The target is a GFA family protein.

Target sequence: MNGACHCGRVTVRVPGAPAYLNQCNCSVCSKLGALWGYYSRTEVTVDGAPADYVRADIDHPELEFHFCATCGSTTHYSMLDRASDRVAVNMRLIDPDELAGVEVRYGDRRNNPSGARTYYREPTIFGATGAVA

Starting binder: NEYFEEQEDRIYEEAMRRMRPVAERLRAHRRSGSRARRELEAEARQIQREYRQRIRELEREEAAAQ

In silico complex, binder last:
Amino acid sequence: MNGACHCGRVTVRVPGAPAYLNQCNCSVCSKLGALWGYYSRTEVTVDGAPADYVRADIDHPELEFHFCATCGSTTHYSMLDRASDRVAVNMRLIDPDELAGVEVRYGDRRNNPSGARTYYREPTIFGATGAVA
Amino acid sequence: NEYFEEQEDRIYEEAMRRMRPVAERLRAHRRSGSRARRELEAEARQIQREYRQRIRELEREEAAAQ
């Protein structure tokens, strides 16, 4: 399963569709408009040289966001803690037809920074019942 | 109330159980706009409508129990 930024300079490859898509509402994610699929570090191949963003408005940022420096497309984020085996890929880089039928979840990091709750709980599958929050 | 939270979880999980075969068929008919795709989309939307109805019924039960 392959995706690319809008200009094609950064590409991503993953083994298949994620278990679910996360539409997170935190202040960064809502501004990005990203749709996250989660993988281990070894499952994700990124080609090209994306630029990076780490939050400077908090004391202990956990995430490094990546984007194409040419077209601005958000490609993925990784954990700053290298021992952590989690990568989130922006699945909007993937042909939407390849994501048909994947469950969509709505993580509520705006009100629940731990990520344990959702701001919207409705049975949603991409390409059939998906709604932009 | 733990009882109503448990019932809400059961309603959600039942809706997702019904949704899974629709999701599988959607992956087999991935081309958007086809008749088969549109019929599966309508099935998925119906499951959502029934879910919403069940949740509204549960909320009325909770209100009546207070």

All structures and effects of sequence changes described here are computed predictions, not measurements.

## Mutant 1

In the binder's first helix, Ala23 rests against target Gly101 and Ile125, and Arg27 hydrogen-bonds to the Gly101 backbone. In its second, Tyr51 touches target Pro123 and hydrogen-bonds to the Arg121 backbone. What's the likely effect of A23Y, R27T and Y51L?

Result: Likely a large loss in binding, with no reliable placement on the target. Crowding at position 23 or missing hydrogen bonds could be responsible. The starting design remains the baseline.

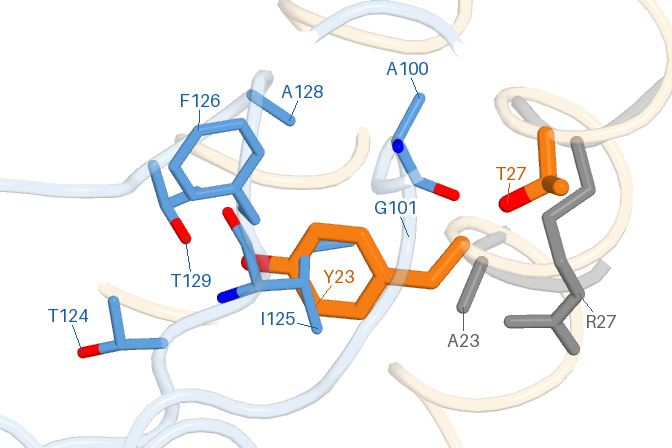
A23Y and R27T overlaid on the baseline pose near target Gly101 and Ile125, with old side chains gray, new ones orange and target residues blue. Dashes in these pictures mark polar contacts in a single prediction; only those that persist from model to model count as bonds in the text.

## Mutant 2

Binder Tyr12 hydrogen-bonds to target Glu103 and lies against Arg121 and Pro123. Binder Arg37 bonds with target Asp97 and Gly127, while binder Glu41 touches target Ala128. What would you expect from Y12R, R37Y and E41L?

Result: Expect much weaker binding. No dependable complex emerges, so contacts cannot identify the cause.

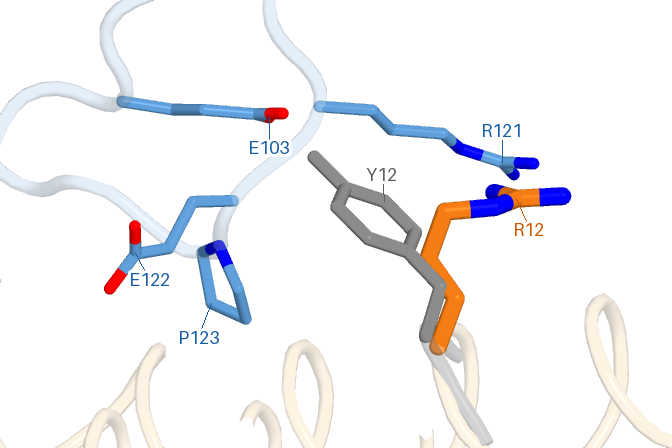
Y12R overlaid on the baseline pose near target Glu103, Arg121 and Pro123.

## Mutant 3

Binder Asp9, in the first helix, forms a salt bridge with target Arg121. Would D9T bind better or worse than the baseline?

Result: Neither; predicted binding is about the same, and the baseline stays. Threonine hydrogen-bonds to Arg121, suggesting that a neutral polar contact can replace the charge pair.

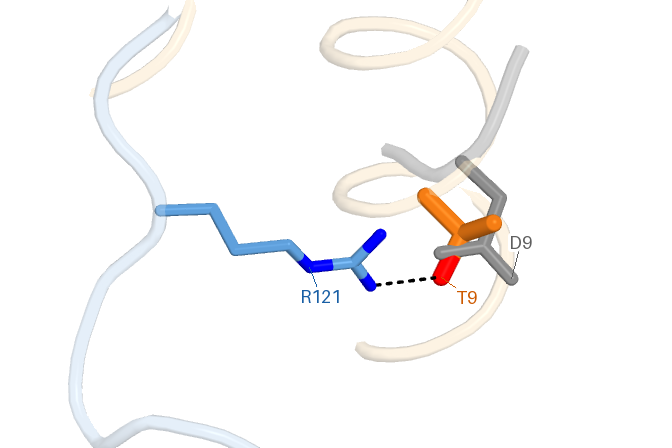
D9T beside target Arg121.

## Mutant 4

Binder Ala23 and Arg27 both meet target Gly101, and Ser32, in the binder's loop, grazes target Asp97. What's the likely effect of A23T, R27M and S32L?

Result: Likely a large loss, with the binding position uncertain. Methionine cannot reproduce arginine's hydrogen bond, though any of these swaps might contribute.

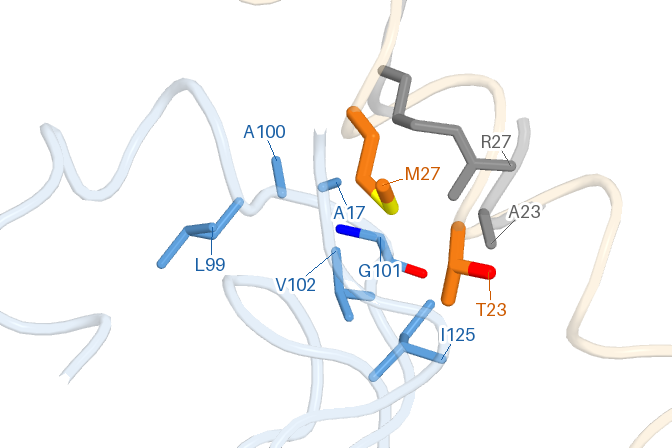
R27M and A23T overlaid on the baseline pose near target Gly101 and Ile125.

## Mutant 5

Binder Tyr12 and Ala15 sit against target Pro123, and binder Arg30 against target Asp97. What would you expect from Y12S, A15L and R30Q?

Result: Expect far weaker binding and no trustworthy arrangement. Shrinking one side chain while enlarging another may spoil the fit around the proline.

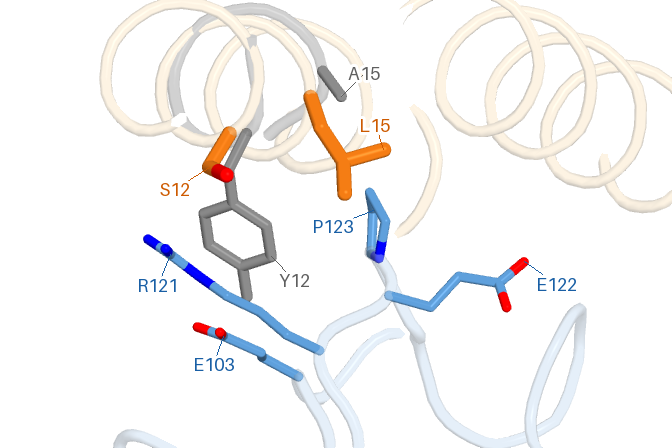
Y12S and A15L overlaid on the baseline pose near target Glu103 and Pro123.

## Mutant 6

Binder Asp9 pairs with target Arg121. Gln48, in the binder's second helix, touches target Glu122 and Thr129 and hydrogen-bonds to the Pro123 backbone. Would D9E with Q48V bind better or worse?

Result: Worse, by prediction. Glu9 keeps the salt bridge. Val48 touches target Pro123, Thr124 and Thr129, but its side chain cannot hydrogen-bond, a plausible cause. Binder Met19 also loses contact with target Pro123.

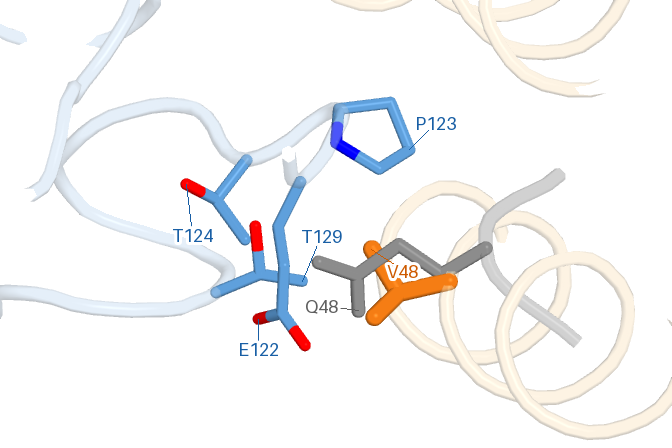
Q48V among target Glu122, Pro123, Thr124 and Thr129.

## Mutant 7

Binder Tyr12 spans target Glu103, Arg121 and Pro123. What's the likely effect of Y12K?

Result: Likely a loss in binding, without a reliable placement. Lysine could in principle pair with Glu103, but probably cannot replace the ring's broad packing surface.

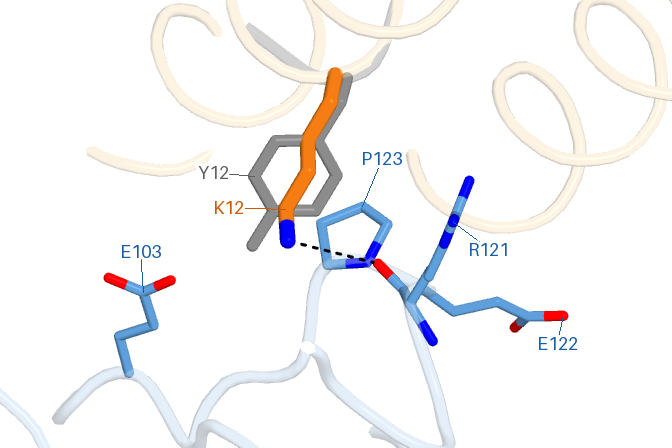
Y12K near target Glu103, Arg121 and Pro123.

## Mutant 8

Binder Ala15 and Tyr51 meet target Pro123 from different helices. What would you expect from A15Y and Y51L?

Result: Expect much weaker binding, with the complex poorly defined. Position 15 may lack room for a ring, and leucine lacks tyrosine's hydrogen-bonding hydroxyl.

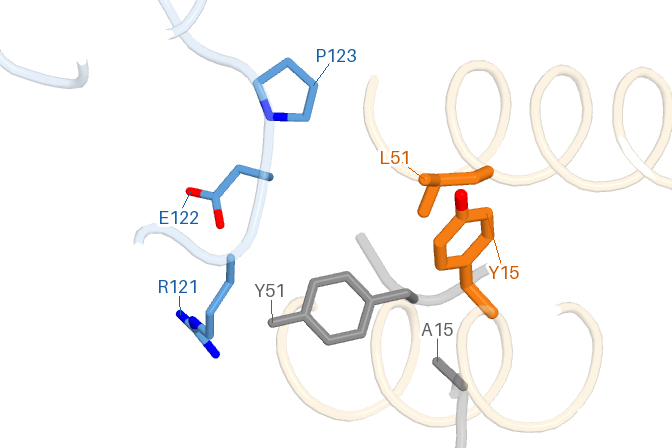
A15Y and Y51L around target Arg121, Glu122 and Pro123.

## Mutant 9

Binder Gln48 hydrogen-bonds to the backbone of target Pro123. Would Q48N bind better or worse than the baseline?

Result: Predicted to be worse, with no dependable pose. Asparagine keeps the amide but is one carbon shorter. Together with the valine mutant, this suggests that both reach and polarity matter.

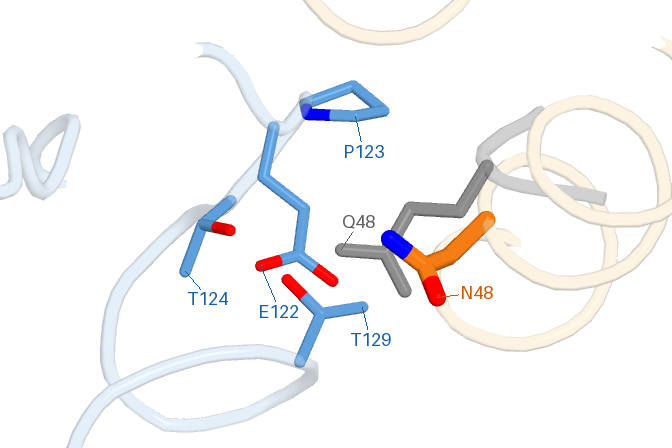
Q48N near target Glu122, Pro123 and Thr129.

## Mutant 10

Binder Met16 touches target Glu103 and Pro123, and binder Ala23 meets target Gly101 and Ile125. Binder Ala44 skims target Ile125, Ala128 and Thr129. What's the likely effect of M16F, A23F and A44E?

Result: Likely a large loss, leaving the placement unresolved. Every swap adds bulk, which may hold the helices away from the target.

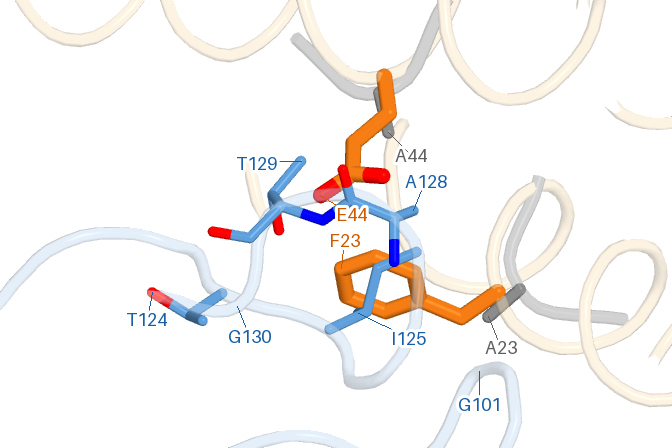
A23F and A44E overlaid on the baseline pose near target Gly101, Ile125 and Thr129.

## Mutant 11

Arg37, in the binder's second helix, forms a salt bridge with target Asp97 and hydrogen-bonds to the Gly127 backbone. What would you expect from R37Q?

Result: Expect stronger binding, probably, and this mutant becomes the baseline. Gln37 gives up both bonds and only brushes Gly127, so the contacts do not explain the gain.

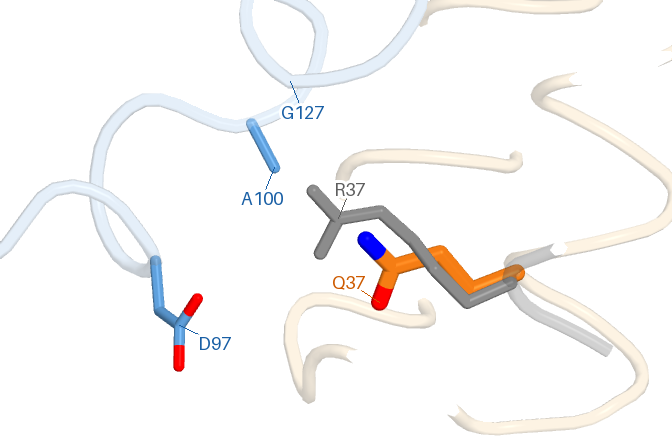
R37Q near target Asp97, Ala100 and Gly127.

## Mutant 12

Binder Gln37 brushes target Gly127, while binder Gln48 now hydrogen-bonds to target Glu122 as well as the Pro123 backbone. Would Q37L with Q48L bind better or worse?

Result: Worse than the baseline, as modelled. Leu37 makes no lasting contact, and Leu48 lies against target Glu122, Pro123, Thr124 and Thr129. As with valine, packing seems a poor substitute for glutamine's hydrogen bonding, although neither swap is isolated.

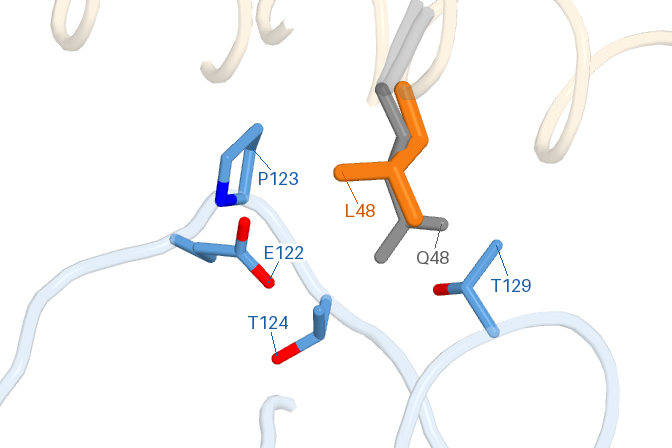
Q48L among target Glu122, Pro123, Thr124 and Thr129.

## Mutant 13

Late in the binder's first helix, Leu26 now touches target Ala100 and Ala128, and binder Arg27 grazes target Ala100 through Val102. What's the likely effect of L26I and R27V?

Result: Likely a large loss. The binder shifts: Ile26 retains only Ala128, and Val27 makes glancing contacts. Binder Asp9 and Tyr12 lose their hold on target Arg121, as binder Ala15 does on target Pro123. Adjacent beta-branched residues, which suit helices poorly, may disturb the fit.

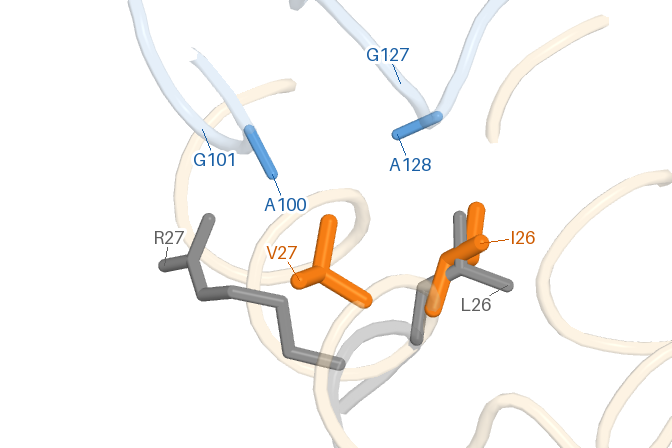
L26I and R27V near target Ala100 and Ala128, with the baseline overlaid on the mutant's pose.

## Mutant 14

Binder Asp9 pairs with target Arg121, while binder Ser32 has no consistent partner. What would you expect from D9H and S32K?

Result: Expect far weaker binding and an uncertain pose. Threonine is tolerated at position 9, so lost charge alone seems insufficient. Histidine's shape or the new lysine may be responsible.

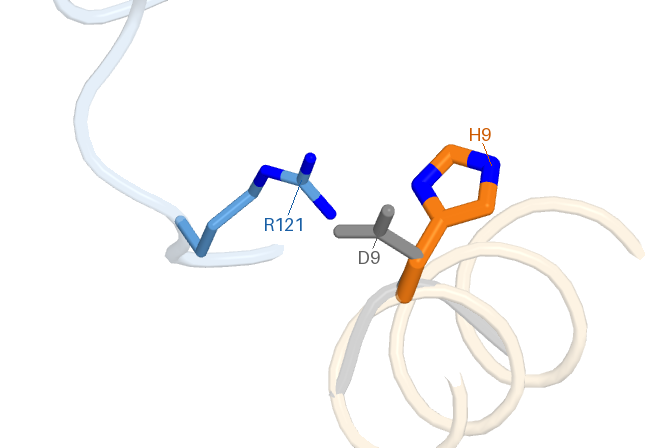
D9H overlaid on the baseline pose beside target Arg121.

## Mutant 15

Binder Tyr12 lies against target Arg121 and Pro123, binder Arg27 skims the target's Gly101 loop, and binder Ser32 stays clear. Would Y12E, R27L and S32N together bind better or worse?

Result: Much worse, by prediction, with no reliable complex. Every mutant lacking Tyr12 has fallen behind, suggesting that its ring matters, though the other swaps may contribute.

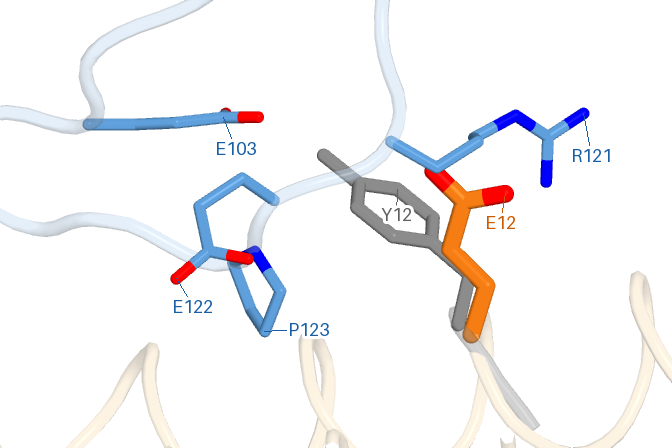
Y12E overlaid on the baseline pose near target Glu103, Arg121 and Pro123.

## Mutant 16

His29, ending the binder's first helix, makes no lasting target contact. Glu41, in its second, touches target Ala128. What's the likely effect of H29N and E41D?

Result: Likely a gain in binding, and both swaps join the baseline. Asp41 hydrogen-bonds to the backbone of target Thr129, a residue that binder Arg45 now also touches. Asn29 remains unengaged. The shorter acid may fit this loop better, but its effect is not isolated.

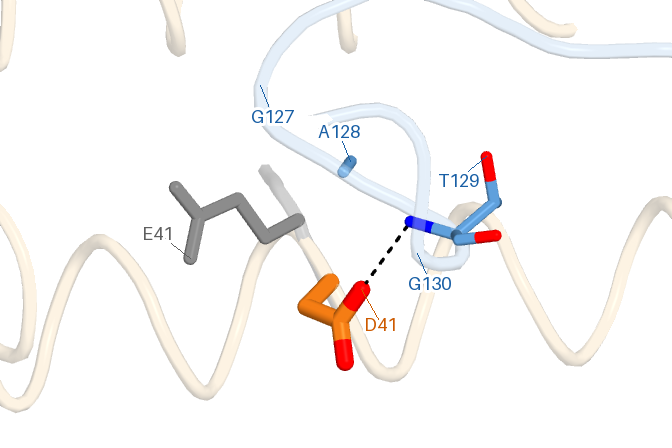
E41D beside target Ala128 and Thr129.

## Mutant 17

In the binder's second helix, Gln37 brushes target Gly127, while binder Glu39 and Glu59 have no regular target partners. What would you expect from Q37L, E39Q and E59R?

Result: Expect stronger binding, probably, and all three swaps are kept. None of the new residues holds a target contact, but binder Arg30 and Arg31 gain salt bridges to target Glu98. The benefit may be indirect, perhaps because a more positive binder suits this acidic patch. Leu37's presence also points to Q48L as the likelier problem in mutant 12.

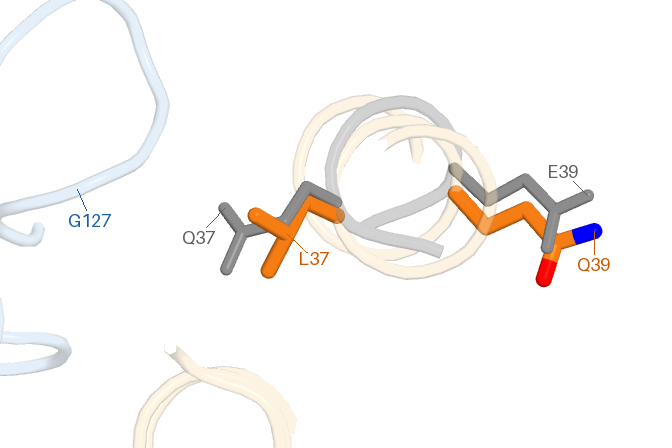
Q37L and E39Q with target Gly127.

## What this target wants

Mutant 17 is the best design, predicted to bind far better than the start. It carries H29N, R37L, E39Q, E41D and E59R.

Final binder: NEYFEEQEDRIYEEAMRRMRPVAERLRANRRSGSRALRQLDAEARQIQREYRQRIRELRREEAAAQ

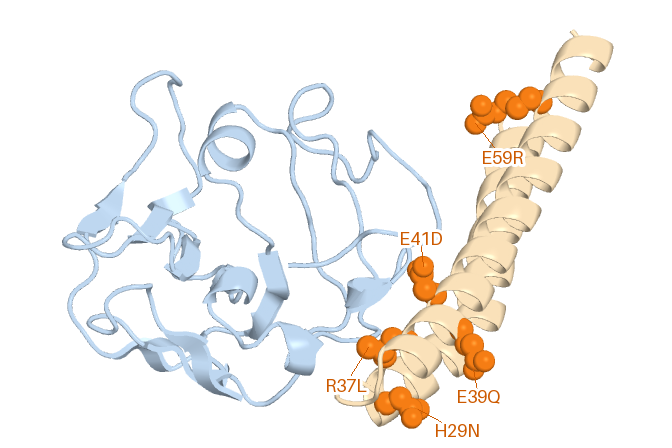
The final complex, with the target pale blue, the binder pale orange and side chains differing from the start as orange spheres.

The predictions favor surrounding target Pro123 and Ile125 with the binder's aromatic Tyr12 and Tyr51, flexible Met16 and Met19, and small Ala15 and Ala23. They also favor polar side chains that reach the target's backbone: binder Gln48 to Pro123, Asp41 to Thr129, and Arg27 to Glu98 and Ala100. Single swaps support Tyr12 and Gln48, while evidence for the rest comes from contacts or combined swaps.

Complementary charges complete the modelled interface. Binder Arg30 and Arg31 meet target Asp97 and Glu98, and binder Arg52 meets target Glu122. Binder Asp9 pairs with target Arg121, though threonine serves about equally.

The predictions argue against removing the tyrosines, enlarging those alanines, replacing Arg27, or making position 48 shorter or nonpolar. At position 37 they prefer glutamine to arginine and accept leucine, so a modelled salt bridge is not always worth keeping.